Side-chain changes in a nanobody modelled against the protease Prp

A cysteine, flanked by a histidine and a patch of nonpolar side chains, marks the site that this nanobody covers on the ribosomal processing cysteine protease Prp. All structures and outcomes described here come from computation, and none from an experiment.

Target sequence: MVKVSFKKEKENYVGYEIVGHSGYSQHGEDIVCAAISALAQTTLLGIKKLVTEDLTYDVRSGYLKVTYPKKLTEKQRADVNLLTEAMFLGLREIEKQYEKYLKVSIVSI

Starting nanobody: EVQLVESGGGLVQTGDSLRLSCAASGSFVPFYAMAWFRQAPGKQRELVARVGSKGSTSYADFAKVRFTISRDTAKQTVYLQMSSLRPEDTAVYYCAVDEFLRAYWGQGTQVTVSS

Structure prediction before any mutation:
Amino acid sequence: MVKVSFKKEKENYVGYEIVGHSGYSQHGEDIVCAAISALAQTTLLGIKKLVTEDLTYDVRSGYLKVTYPKKLTEKQRADVNLLTEAMFLGLREIEKQYEKYLKVSIVSI
Amino acid sequence: EVQLVESGGGLVQTGDSLRLSCAASGSFVPFYAMAWFRQAPGKQRELVARVGSKGSTSYADFAKVRFTISRDTAKQTVYLQMSSLRPEDTAVYYCAVDEFLRAYWGQGTQVTVSS
Repeated sequence: MVKVSFKKEKENYVGYEIVGHSGYSQHGEDIVCAAISALAQTTLLGIKKLVTEDLTYDVRSGYLKVTYPKKLTEKQRADVNLLTEAMFLGLREIEKQYEKYLKVSIVSI
Repeated sequence: EVQLVESGGGLVQTGDSLRLSCAASGSFVPFYAMAWFRQAPGKQRELVARVGSKGSTSYADFAKVRFTISRDTAKQTVYLQMSSLRPEDTAVYYCAVDEFLRAYWGQGTQVTVSS
């Protein structure tokens, strides 16, 4: 089971976190893990290259945490929200077909 | 796509030093940890050392004193400096990129330590 959580403060995404199995282990649903990885990587790269380099991230085996800066311009905030929402929507579609392998949630703070 | 090319293996004598290199390519490689694993004949593949994208390192107990992992972020190349080599270090050494839910592996490079 891979668990993806998005953190929101009111209407604004503040980051996301992915917890799953070690990347060194063999497992039966590699296509699901590849899809989750691709969406998460694309969002991280997209924000870092197109919006702000100030985001922070922690990557370990079976773990990714991305935290957005607290100080963003209105345009940067809108762009971060848009890219993060796209990631969330993509993962929700995957979850519908692979409920045994992926859980997606939003955590309000 | 991640590609990994290991080099630097060979036949050496007990007490010698050897430096392994692994060049990694791929747009996302800079975000991920890189590691060295080894597999001796008849044994399971085991972690030797790991270096994070920000330079943090960790080592297996057997490697803490004699081996050093380092990473050149400009080249995305990881190195394993091995010193005071022993016959039990004989193994195929594998480079890996840890994409948190998946790993990419090199072909491996043979290290043989004669007595």

Residues are numbered sequentially along each chain, not by an antibody scheme. In the starting model, the binder's CDR1 lies against the target helix bearing Gln41 and Leu45, CDR2 reaches target Tyr57, and CDR3 sits beside target Cys33. Each candidate is built on the parent, the best design so far, and is compared with it.

(1) Leu101→Phe changes a CDR3 residue that rests on target Val2, Gly20 and Ile36 and hydrogen-bonds through its backbone to target His21. The binder bearing it is predicted to underperform the parent. No reliable pose emerges, so the reason is uncertain, but in the starting arrangement a rigid ring may not fit the space that leucine fills.

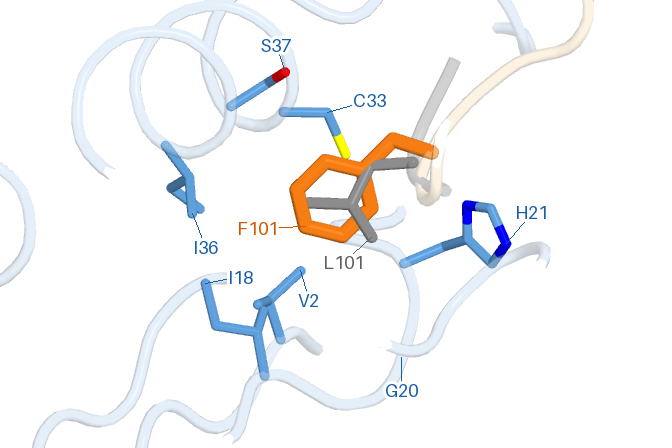
Binder Leu101→Phe near target Val2, Gly20, His21 and Ile36, with the old side chain gray, the new one orange and target residues blue. Only one of the repeated predictions is pictured each time, with dashes for its possible hydrogen bonds; the text goes by what most predictions agree on, which may be fewer bonds.

(2) Ala96→Leu enlarges a residue at the base of CDR3 that only grazes target Tyr24. Predicted affinity stands about level with that of the parent, which is retained. Leucine does settle against the tyrosine, but this added nonpolar contact appears to be worth little.

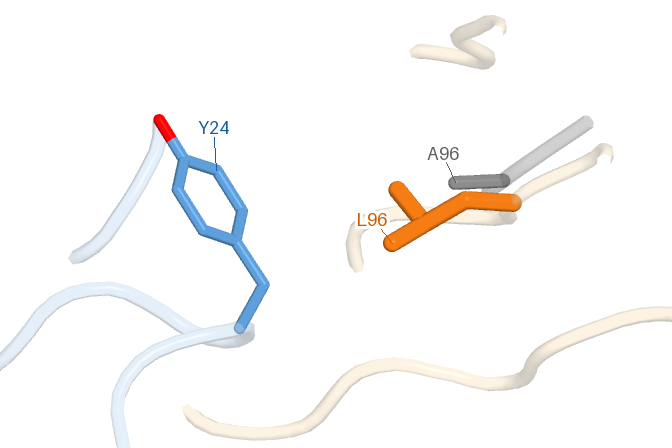
Binder Ala96→Leu beside target Tyr24.

(3) Phe28→Ser replaces a CDR1 ring lying on target Gln41 and Leu45. Under this change, interaction with the target is expected to be disfavoured. The candidate cannot be placed with confidence; a small polar side chain probably fails to cover the helix surface as phenylalanine does.

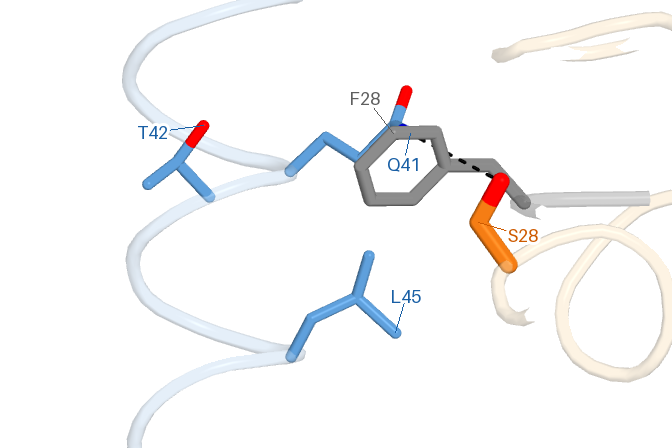
Binder Phe28→Ser with target Gln41, Thr42 and Leu45.

(4) Asp98→Glu lengthens a CDR3 residue that touches target Tyr24 and Ser61 and hydrogen-bonds to the Ser61 backbone. Binding is predicted to improve, and this candidate becomes the parent. The glutamate holds no steady target contact, while binder Phe100 gains target Ala40 and binder Trp105 leaves target Tyr24. These contacts do not readily explain the gain.

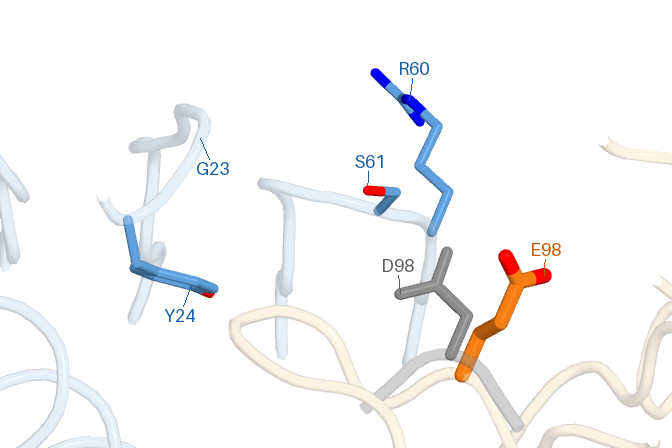
Binder Asp98→Glu with target Gly23, Tyr24, Arg60 and Ser61.

(5) Leu101→Tyr alters the CDR3 leucine, which in this parent contacts target Val2, Cys33 and Ile36. The resulting binder is computed to perform worse than the parent. Its pose is unresolved, as with phenylalanine, again suggesting that an aromatic ring is hard to accommodate here in the present arrangement.

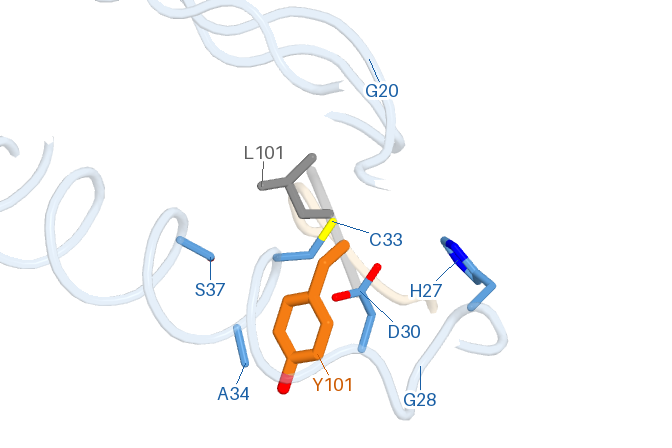
Binder Leu101→Tyr with target Gly20, Gly28, Cys33 and Ser37.

(6) Ser53→Gly + Lys54→Gln + Leu101→Phe spans two binder loops. In CDR2, Ser53 has no lasting target contact and Lys54 only brushes target Tyr57; in CDR3, Leu101 meets target Val2, Cys33 and Ile36. Predicted affinity stands far above that of the parent, and all three changes are carried forward. The pose shifts. Binder Gln54 hydrogen-bonds to the backbone of target Leu55 and Tyr57 and lies against Thr56 and Tyr57, while binder Phe101 meets target Gly28, Cys33 and Ala34. Binder Ala33 now pairs backbones with target Val59 and touches target Arg60, which also lies close to the like charge of binder Arg50. Binder Glu99 loses its hydrogen bonds to target Ser37 and Gln41, and binder Phe100 leaves target Ala40. The new glycine makes no steady contact, although its flexibility could help CDR2 settle along the target strand. The shift may be what admits the ring at position 101, but no single change can be credited.

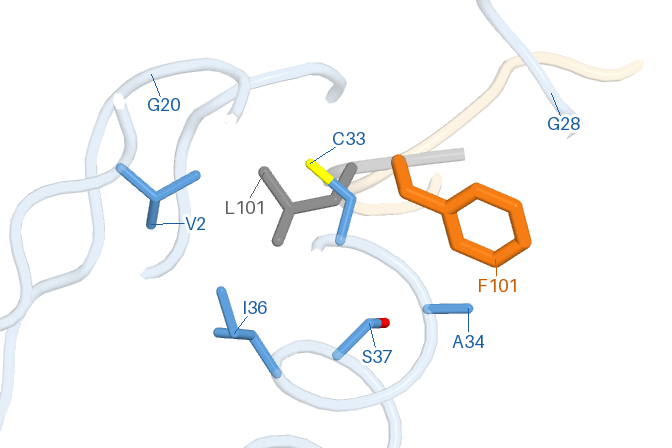
Binder Leu101→Phe with target Gly28, Cys33, Ala34 and Ile36.

(7) Glu99→Tyr changes a CDR3 residue whose backbone hydrogen-bonds to that of target Ser61. Interaction is expected to be strongly disfavoured relative to the parent. The tyrosine only skims target Arg60 and Ser61, the backbone bond is gone, and binder Phe101 trades target Ala34 for Ser37. The bulky ring plausibly displaces this stretch of the loop.

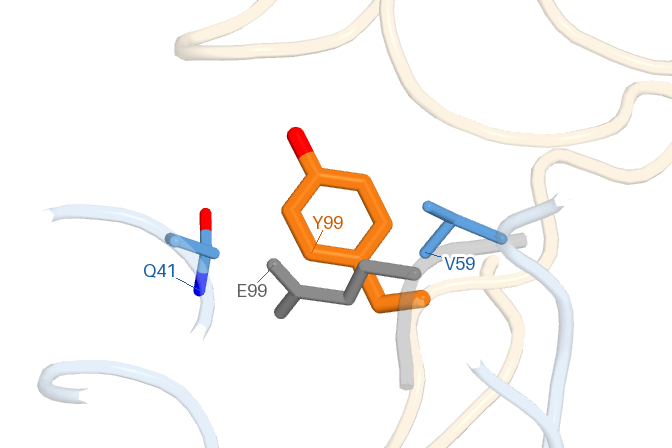
Binder Glu99→Tyr with target Gln41 and Val59.

(8) Tyr32→Asp replaces a CDR1 residue that hydrogen-bonds to target Gln41 and lies against Gln41 and Val59. Modelled binding is greatly reduced. Aspartate scarcely reaches either partner. Binder Phe31 picks up target Val59, but binder Phe28, Phe100 and Phe101 lose target Leu45, Val2 and Ala34, respectively. Tyrosine seems to suit this mixed surface by offering both a broad ring and a polar tip, which a short carboxylate cannot match.

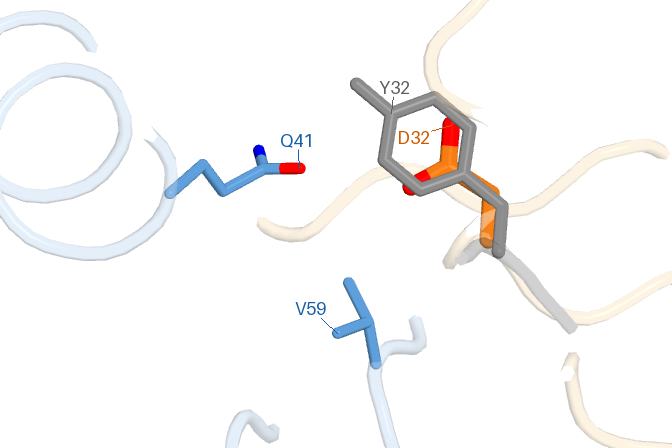
Binder Tyr32→Asp beside target Gln41 and Val59.

(9) Gln54→Ile alters the CDR2 residue that hydrogen-bonds to the backbone of target Leu55 and Tyr57 and touches Thr56 and Tyr57. The binder bearing it is predicted to fall far short of the parent. Isoleucine keeps the packing but not the hydrogen bonds, and binder Phe101 moves from target Gly28 and Ala34 to Ser37. The exposed target backbone evidently favours a polar partner such as an amide.

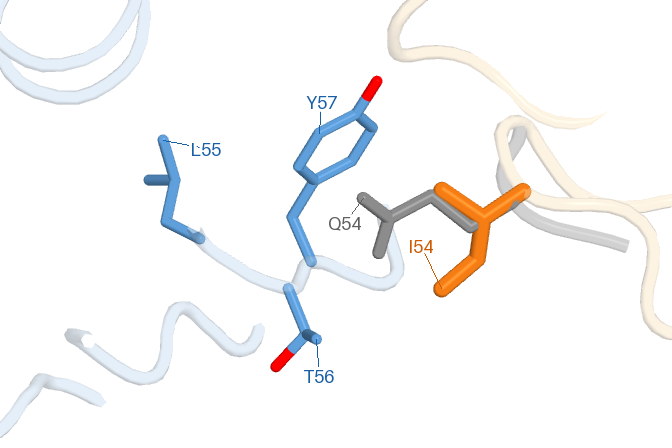
Binder Gln54→Ile with target Leu55, Thr56 and Tyr57.

(10) Phe28→His + Arg50→Asn + Phe100→Tyr touches every CDR. Binder Phe28 rests on target Leu45, and binder Arg50 against the similarly charged target Arg60. Binder Phe100 contacts target Val2, Ile18, Gly62, Tyr63 and Leu64, pairing backbones with Gly62. Computed affinity stands far below that of the parent, and no dependable pose is found. Added polarity at two largely nonpolar contacts may outweigh any relief of charge repulsion, but the effects cannot be separated.

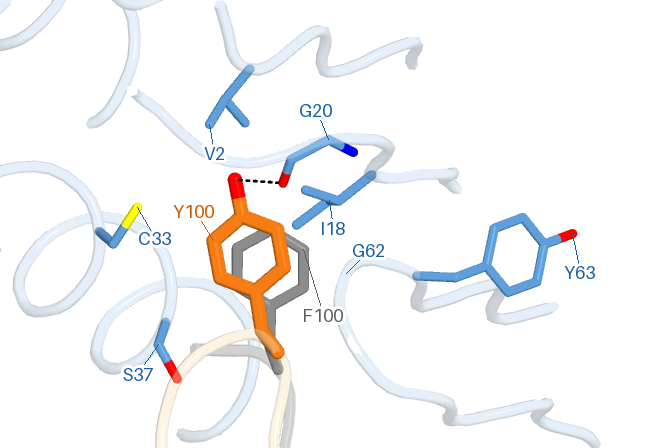
Binder Phe100→Tyr with target Val2, Ile18, Gly62 and Tyr63.

(11) Phe101→Asp puts a charge where the CDR3 ring meets target Gly28, Cys33 and Ala34. Interaction is expected to be essentially unaffected, and the parent stays. Aspartate touches target Cys33 and Ser37 and hydrogen-bonds to the serine. In the shifted pose, a polar contact can apparently offset the loss of the ring.

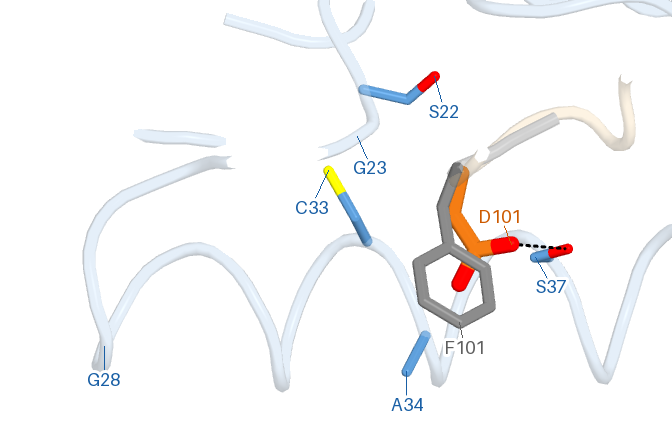
Binder Phe101→Asp with target Gly28, Cys33, Ala34 and Ser37.

(12) Phe31→Leu changes a CDR1 residue set among target Leu44, Leu45, Lys48 and Tyr57. Predicted binding is about unchanged, so phenylalanine is kept. Leucine retains target Leu44 and Tyr57, which suggests that nonpolar cover of that part of the patch is sufficient.

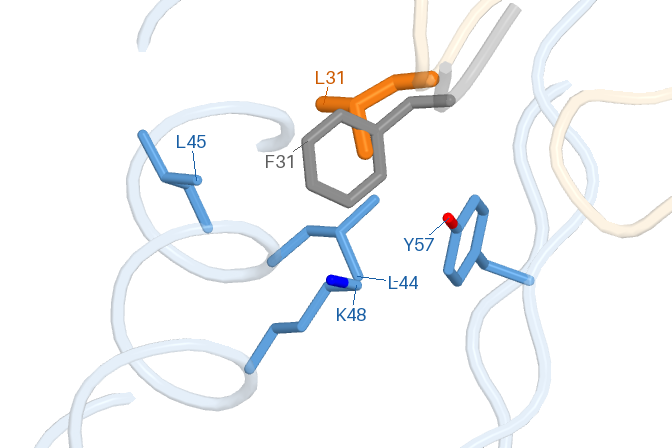
Binder Phe31→Leu with target Leu44, Leu45, Lys48 and Tyr57.

(13) Ala33→Glu alters the CDR1 residue that pairs backbones with target Val59 and touches target Arg60. The binder bearing it is predicted to underperform the parent by a wide margin. Although glutamate could in principle pair with the arginine, the model gives no trustworthy pose. The close approach of the backbones probably leaves little room for a long, charged side chain.

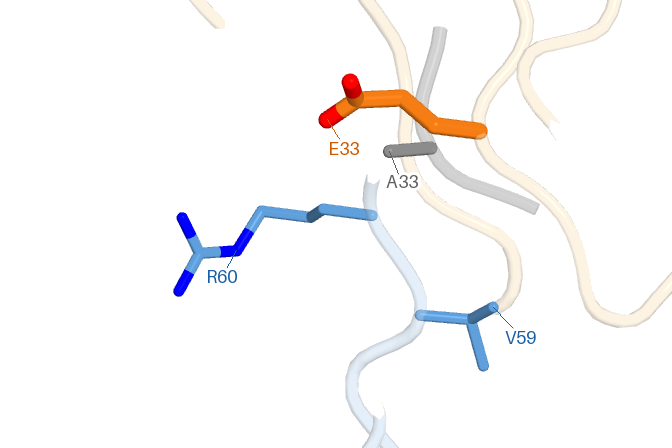
Binder Ala33→Glu beside target Val59 and Arg60.

(14) Phe100→Ile replaces the CDR3 residue that contacts target Val2, Ile18, Gly62, Tyr63 and Leu64 and shares a backbone hydrogen bond with Gly62. Predicted affinity stands above that of the parent, and the change is adopted. Isoleucine keeps all these contacts except Val2. Target Tyr24 gains packing from binder Phe37 and Glu98, and a hydrogen bond with the latter, while binder Glu99 loses its backbone bond to target Ser61 and binder Phe101 leaves target Ala34. A more compact nonpolar side chain may let the loop seat better around the target tyrosine.

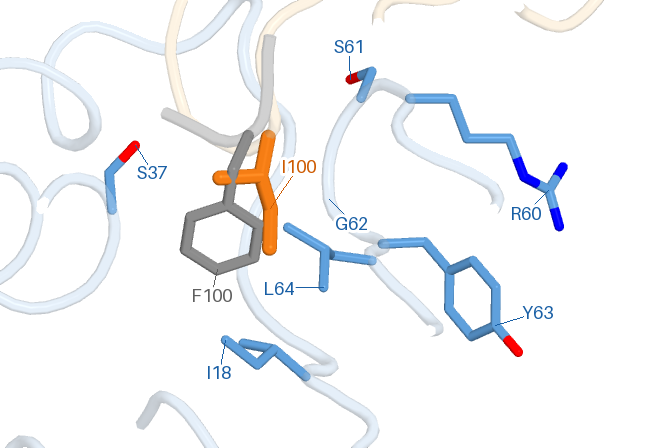
Binder Phe100→Ile with target Ile18, Gly62, Tyr63 and Leu64.

(15) Glu99→Ser + Ile100→Leu + Phe101→Tyr changes consecutive CDR3 residues. Glu99 lightly touches target Ser37, Gln41, Arg60 and Ser61, and binder Ile100 occupies the patch around target Ile18. Binder Phe101 contacts target Val2, Gly20, His21, Gly28, Cys33 and Ile36. Under these changes, interaction is expected to be disfavoured. Serine pairs backbones with target Ser61, leucine adds target Ser37, and tyrosine hydrogen-bonds to the target Gly20 backbone while keeping His21, Cys33 and Ile36. However, binder Phe37 and Glu98 release target Tyr24. That loss may outweigh the new bonds, though it cannot be assigned to one change.

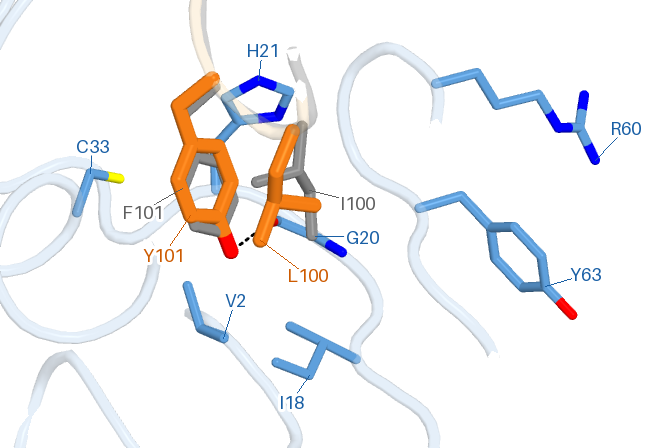
Binder Ile100→Leu + Phe101→Tyr with target Ile18, Gly20, His21 and Cys33.

(16) Arg102→Lys exchanges basic residues at a CDR3 position whose backbone hydrogen-bonds to that of target Gly23. Computed binding is essentially unchanged, and arginine stays. Lysine makes only glancing contact with the glycine, so neither that bond nor the guanidinium group appears critical.

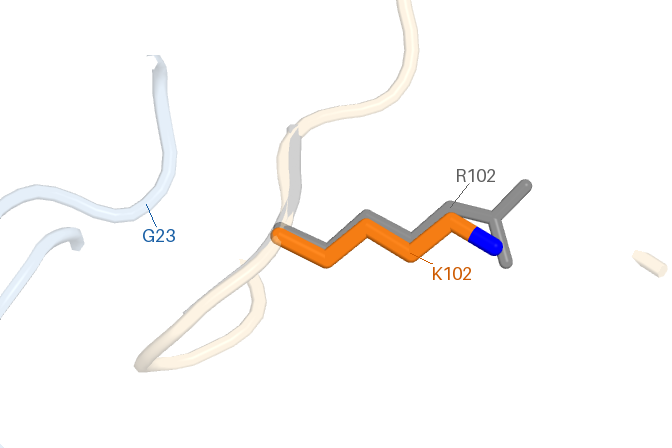
Binder Arg102→Lys beside target Gly23.

(17) Gly52→Thr adds a side chain at a CDR2 position with no persistent target contact. The binder bearing it is predicted to perform like the parent, which is kept. Threonine just reaches target Asp58 and Arg60, presumably too lightly to matter.

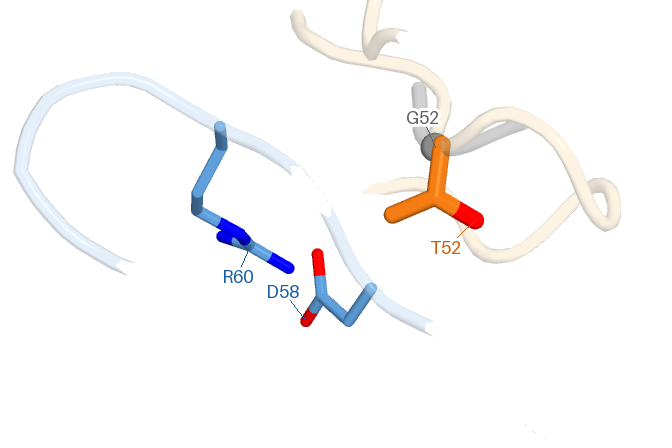
Binder Gly52→Thr with target Asp58 and Arg60.

(18) Ser58→Glu introduces an acid at another CDR2 position lacking steady target contact. Modelled affinity stands about level with that of the parent, and the change is not adopted. Glutamate forms a salt bridge with target Arg60, but the cost of desolvating and ordering the charged side chains may cancel the benefit.

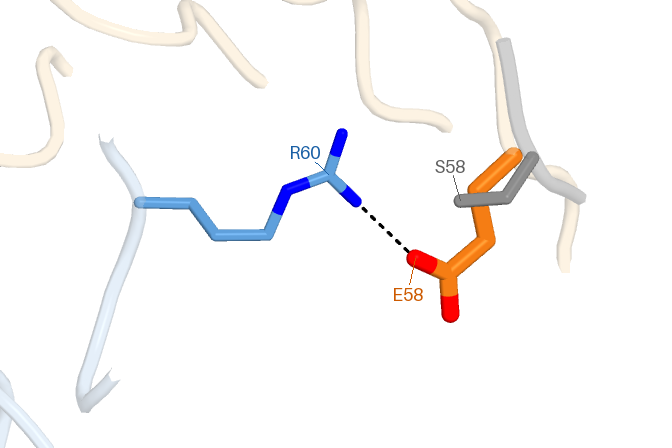
Binder Ser58→Glu beside target Arg60.

The best design overall is candidate 14, which carries Ser53→Gly + Lys54→Gln + Asp98→Glu + Phe100→Ile + Leu101→Phe. Its interface is modelled with confidence, and its predicted binding is far better than that of the starting nanobody.

Final nanobody: EVQLVESGGGLVQTGDSLRLSCAASGSFVPFYAMAWFRQAPGKQRELVARVGGQGSTSYADFAKVRFTISRDTAKQTVYLQMSSLRPEDTAVYYCAVEEIFRAYWGQGTQVTVSS

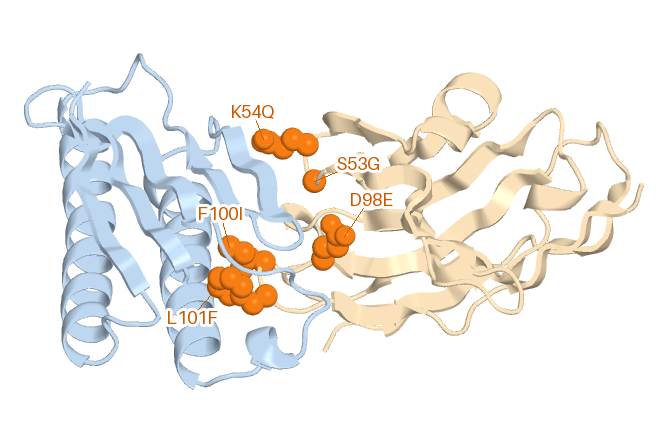
The whole final complex, with the target pale blue, the binder pale orange and side chains that differ from the start as orange spheres.

The predictions favour a binder that follows the target's exposed backbone from Leu55 to Val59 while covering the neighbouring helix. Along that backbone they favour a hydrogen-bonding glutamine at binder position 54, adopted together with Gly53 and Phe101, and a small residue at 33. On the helix they favour phenylalanine at binder position 28, phenylalanine or leucine at 31, and tyrosine at 32 to reach target Gln41. In CDR3, isoleucine is preferred to phenylalanine at 100, against target Ile18, Tyr63 and Leu64. Glutamate is preferred to aspartate at binder position 98, and in the final model it joins framework Phe37 and Trp105 around target Tyr24. Binder position 101 depends on context: rings fare worse than leucine before the pose shifts, whereas phenylalanine and aspartate perform alike afterwards.

The predictions disfavour small polar replacements for the binder's rings at 28 and 32, glutamate at 33, isoleucine at 54 and tyrosine at 99. Extra contacts from binder positions 52, 58 and 96, even a salt bridge, bring no clear computed gain.